Designing a minibinder for a Flavobacterium HTH gntR-type domain-containing protein

The target is an HTH gntR-type domain-containing protein from Flavobacterium.

Target sequence: MIKKMTKSVTNIIVNIDNDSSVPKYNQIEQCISNDIINGKIKKGQRIPSITELSNSCSISKDTVGKAYKILRQRNLVFPVFGKGYYVSDNIPVF

Starting binder sequence: NLEEEIRILLEKLQPLRQKMWAYIDKYLADNGFDDLDDLNEHLKRRSGGSSKNKEKLKLFEKELQAMQKQYQELYEEYEELIEKYKKSQQ

Computation, not experiment, underlies every structure and every effect on binding described here.

1. What does R17→K, in the binder's first helix, do to the starting design? It is predicted to be harmful. The arginine rests against target F78, whereas the lysine design cannot be placed reliably on the target. Positive charge alone apparently does not replace what arginine offers, and the starting design remains the baseline.

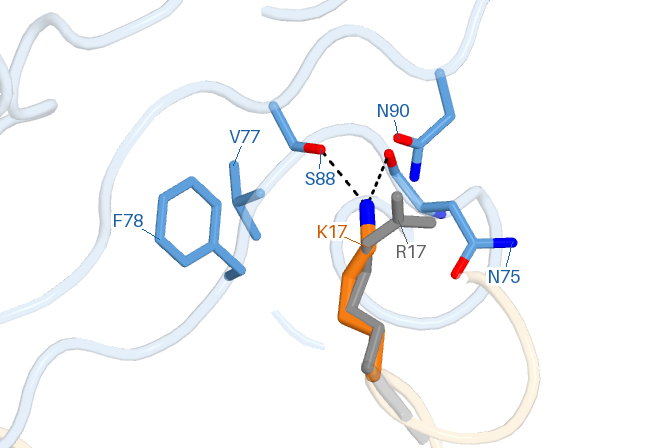
Binder R17→K near target N75, F78 and N90, with the old side chain gray, the new one orange and target residues blue. Throughout, dashed lines are the polar contacts of just the one model drawn; the discussion ignores those that don't recur across predictions.

2. How does D37→N, in the second helix, fare? This design is predicted to bind worse and is dropped. The aspartate touches target S49 and I50 and hydrogen-bonds to the backbone of I50 and T51. Asparagine, similar in size but neutral, leaves the binding arrangement uncertain, suggesting that the charge strengthens those bonds.

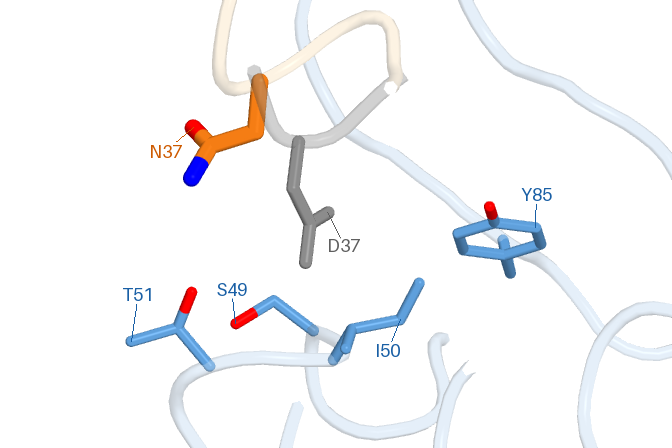
Binder D37→N, laid onto the earlier design's pose, beside target S49, I50 and T51.

3. What follows from Y75→M, in the third helix? The modelled interaction gets stronger. The tyrosine lies against target K43 and D89, while methionine meets target M1 instead. A flexible nonpolar chain may fit here more easily than a rigid ring. This design becomes the baseline.

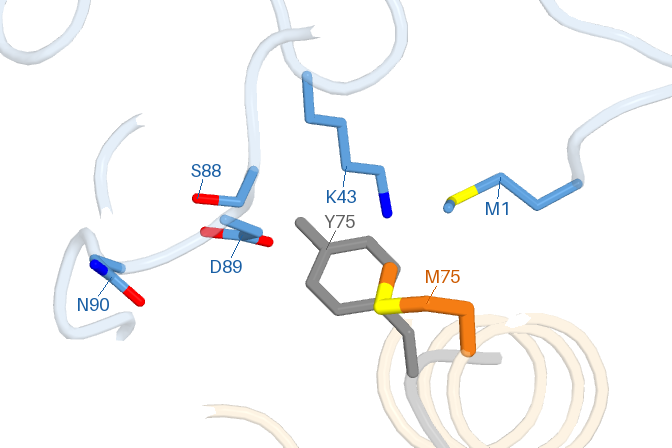
Binder Y75→M with target M1, K43 and D89.

4. How does W21→Y, an exchange of aromatic residues in the first helix, affect binding? It is computed to be strongly unfavorable. The tryptophan nestles among target R72, V77, F78, P79 and Y85 and hydrogen-bonds to the V77 backbone. No dependable complex emerges with tyrosine, whose smaller ring probably cannot reproduce both the coverage and the bond. The baseline stands.

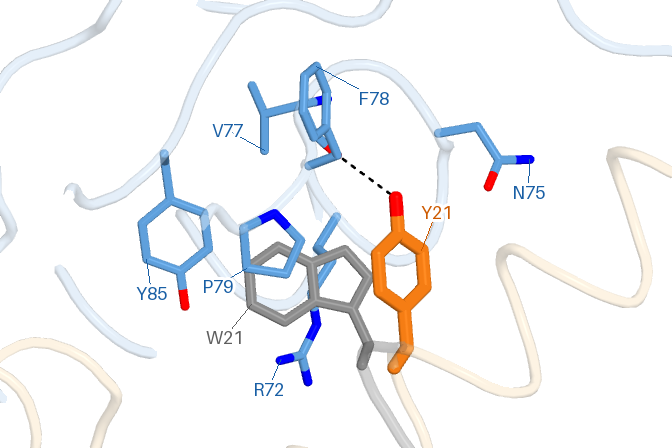
Binder W21→Y among target R72, V77, F78, P79 and Y85.

5. What about W21→D at the same site? The result is a much poorer predicted binder, with no clear placement on the target, and is set aside. Aspartate might seem a partner for target R72, but it lacks tryptophan's broad nonpolar face and the ring NH that can donate a hydrogen bond.

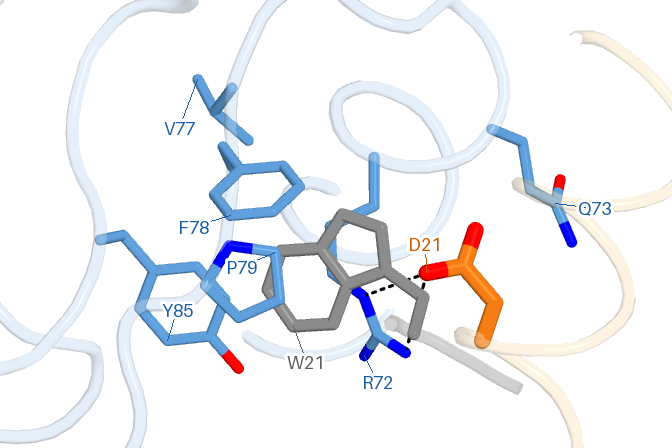
Binder W21→D with target R72, Q73, V77 and F78.

6. What happens with R17→F/E61→D/E79→K, spanning the first and third helices? Together they are predicted to be harmful, so none is kept. Binder F17 retains target F78 and adds N75, but loses arginine's contact with S88 and hydrogen bond to N90. Binder D61 still touches target F81. Binder E79 only grazes target M1 and K43, whereas K79 forms a salt bridge with target D89 while sitting near the like-charged K43. Elsewhere, binder M20 loses target P79. No single substitution can be blamed.

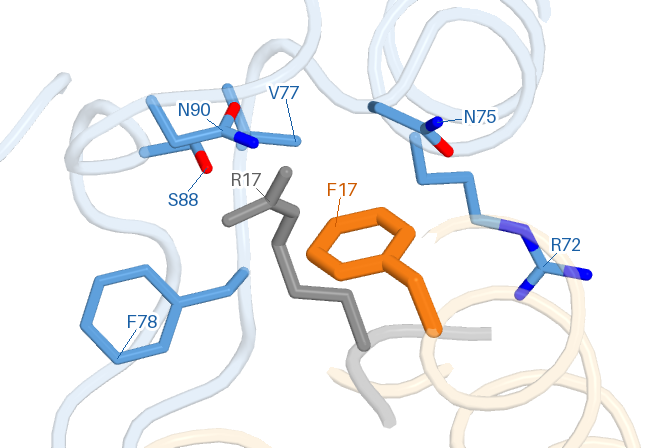
Binder R17→F with target N75, F78, S88 and N90.

7. Where does W21→L, in the first helix, lead? The modelled interaction gets much weaker, and W21 stays. Leucine is hydrophobic, yet yields no trustworthy arrangement. The patch around target V77, F78 and P79 seems to need tryptophan's size, flatness or hydrogen bond as well.

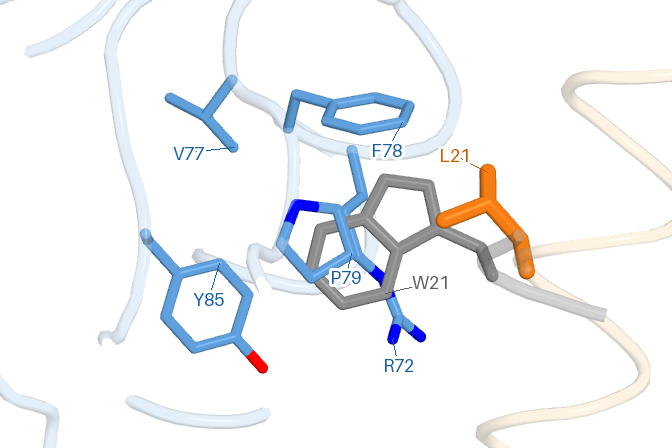
Binder W21→L among target R72, V77, F78, P79 and Y85.

8. How does L36→I/Q72→W/Y85→I, in the second and third helices, compare with the baseline? It is predicted to bind far worse and is discarded. Beforehand, binder L36 touches target Y85, binder Q72 touches target I2, and the binder's own Y85 touches target F94. The new complex is too uncertain to show which change in shape matters.

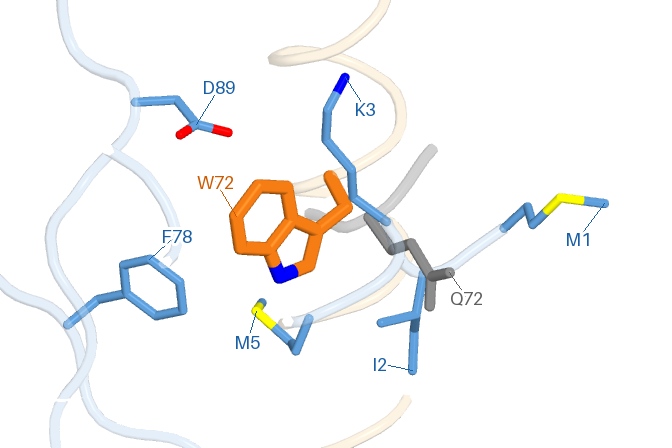
Binder Q72→W near target M1, I2, M5 and F78.

9. What is the effect of E3→G, near the start of the first helix? It is computed to be unfavorable. Glutamate leans on target F94, while glycine makes no lasting contact and may also loosen the helix. Binder Y78 loses target D89 too, and gains elsewhere, including a hydrogen bond from binder D37 to target T51, apparently do not compensate. The baseline keeps E3.

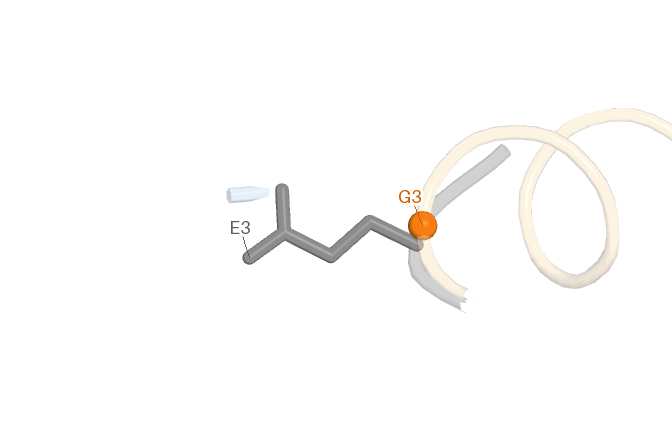
Binder E3→G, with the old binder laid onto the new pose and no target residue close enough to draw.

10. What comes of D37→E, which lengthens an acidic side chain in the second helix? It is predicted to be very harmful, so D37 remains. The charge is preserved, but the binder finds no convincing position. Aspartate's hydrogen bonds to the backbone of target I50 and T51 probably depend on its short reach as well as its charge.

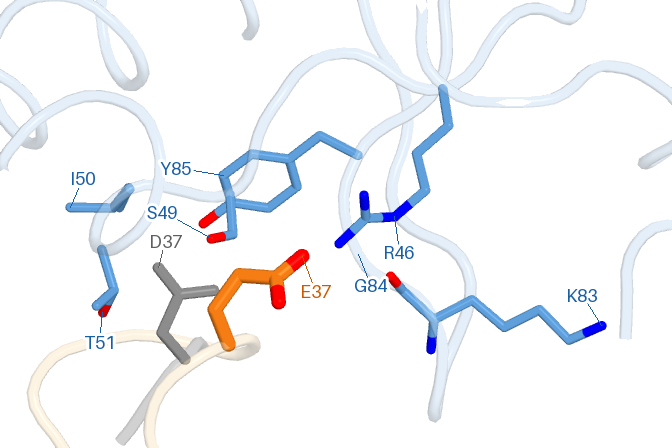
Binder D37→E beside target S49, I50 and T51.

11. How does D34→K, a charge reversal in the loop between the first two helices, turn out? This design is a better predicted binder and becomes the baseline. The aspartate has no regular partner on the target, whereas lysine reaches target D62 to form a salt bridge. Binder D37 also gains a hydrogen bond to target T51, and either contact may contribute.

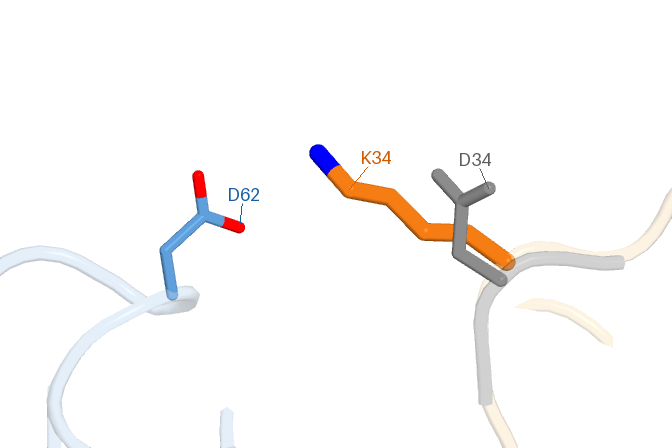
Binder D34→K with target D62.

12. With K34 now in the binder, what does W21→Y do? The design is predicted to bind far worse and is not kept. Its placement is again unresolved, suggesting that the altered loop cannot make up for tryptophan's packing and its bond to the backbone of target V77.

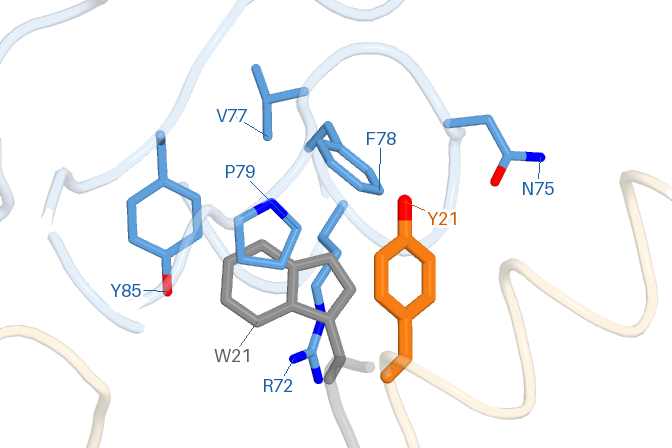
Binder W21→Y with target R72, N75, V77, F78 and P79.

13. What does R17→N bring to the first helix? The modelled interaction gets much stronger, making this the baseline. Arginine at this stage lies against target N75, F78 and S88. Asparagine keeps F78 and hydrogen-bonds to target N75 and the V77 backbone, while binder Y71 gains a hydrogen bond to target N90. A short amide seems to put polar groups where this strand can use them, in a way that arginine, lysine and phenylalanine may not.

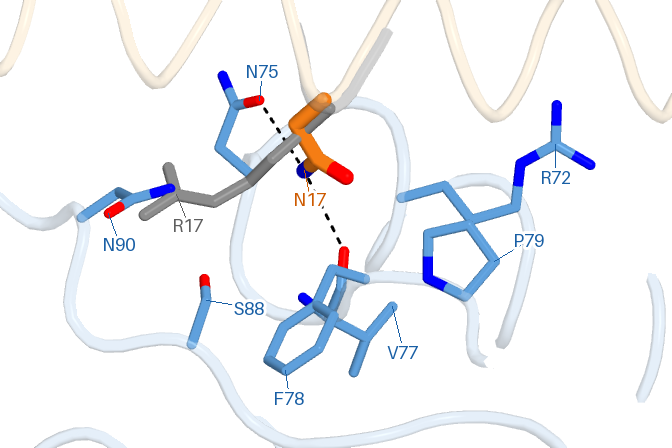
Binder R17→N with target N75, V77 and F78.

14. How does L36→F/Y78→R/Y85→W, in the second and third helices, fare? The combination is predicted to be helpful, and all three join the baseline. Where binder L36 touches only target Y85, F36 also reaches P79, V80, F81 and G84. Binder R78 preserves tyrosine's hydrogen bond to the target I91 backbone and adds a salt bridge with target D89. Binder W85 covers target V93 and F94, as tyrosine does. Fuller packing and charge pairing are both plausible causes, but their shares cannot be separated.

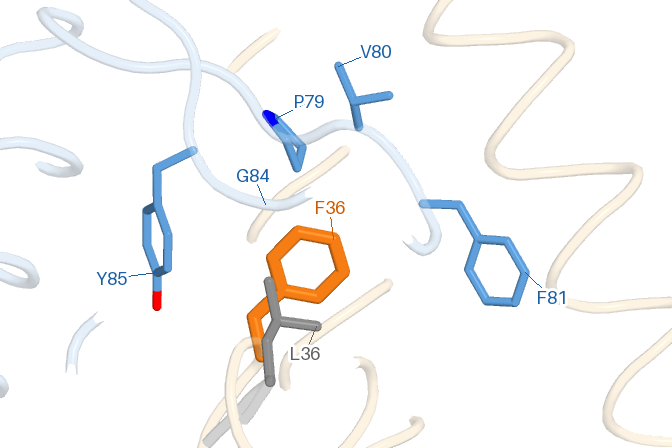
Binder L36→F among target P79, V80, F81, G84 and Y85.

15. What happens when D37→Y puts a ring in the second helix? The design is a poorer predicted binder, leaving the baseline unchanged. Aspartate here hydrogen-bonds to target S49 and T51. Tyrosine trades those bonds for one to the target Y85 backbone and spreads over S49, I50, G84 and Y85. The wider contact seems to be worth less than a small, well-placed carboxylate.

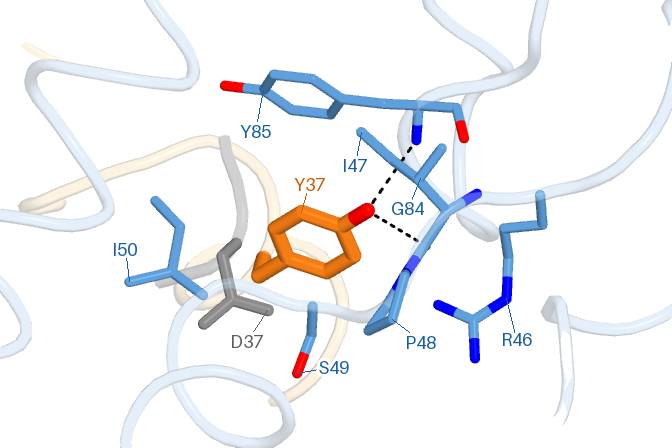
Binder D37→Y with target S49, I50, G84 and Y85.

16. What is the result of I6→L, in the first helix? It is predicted to be harmless, with no clear benefit, so I6 stays. Both side chains rest on target F94, which appears to accept either branching pattern.

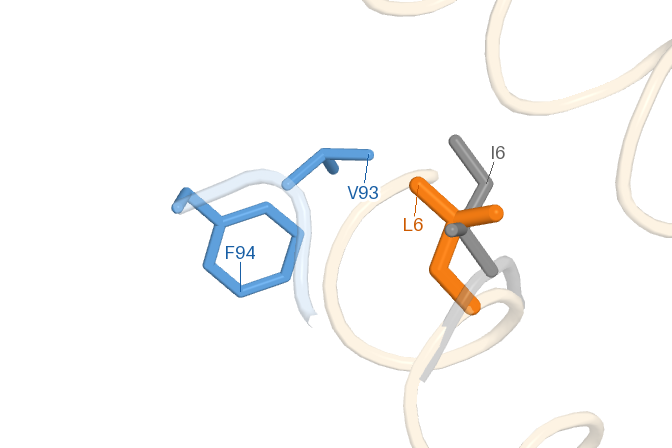
Binder I6→L beside target V93 and F94.

17. How does K44→M, which removes a charge from the second helix, affect binding? The modelled interaction stays about the same. Neither side chain keeps in contact with the target, which probably explains the indifference. The baseline retains K44.

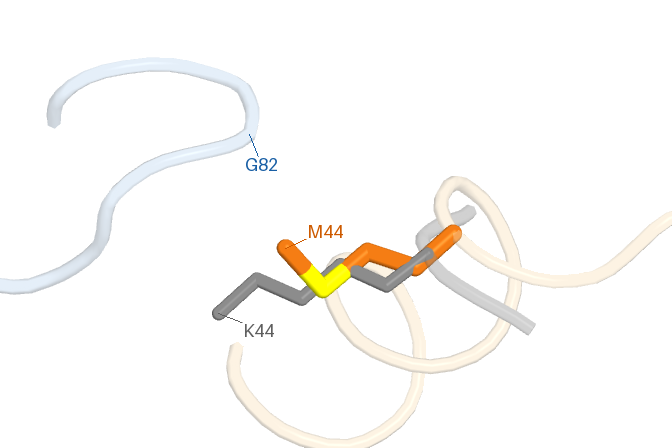
Binder K44→M near target G82.

The best overall is design 14, which carries R17→N/D34→K/L36→F/Y75→M/Y78→R/Y85→W. It is predicted to bind far better than the starting design, and its interface is modelled with confidence.

Final binder sequence: NLEEEIRILLEKLQPLNQKMWAYIDKYLADNGFKDFDDLNEHLKRRSGGSSKNKEKLKLFEKELQAMQKQYQELMEEREELIEKWKKSQQ

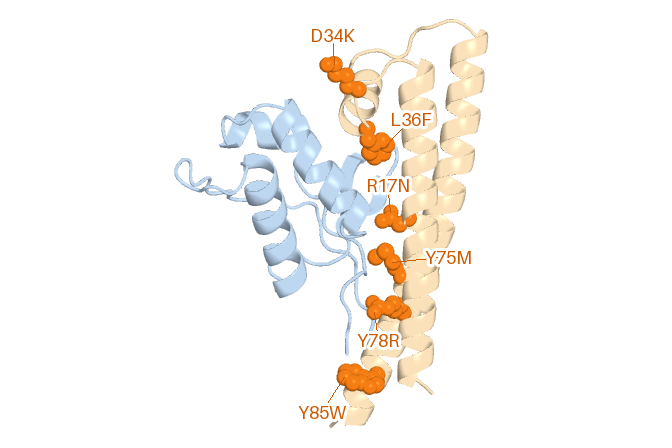
The whole final complex, with the target pale blue, the binder pale orange and side chains that differ from the start as orange spheres.

The predictions favor a binder that grips the target's V77 to F81 stretch with both packing and hydrogen bonds. That means tryptophan at binder position 21 and a short amide at 17, each bonding to the target V77 backbone. They also favor aspartate at binder 37, facing target S49, I50 and T51, along with methionine at 75 and lysine at 34, although the lysine's salt bridge does not persist in the final model. Binder F36, R78 and W85 are supported as a group, supplying aromatic packing and a positive partner for target D89.

Binder position 6 accepts isoleucine or leucine against target F94, and position 44 accepts lysine or methionine. The predictions argue against a smaller residue at binder 21, lysine at 17, glycine at 3, and a neutral, longer or aromatic replacement at 37. At positions 17, 21 and 37, even a conservative substitution can cost predicted binding.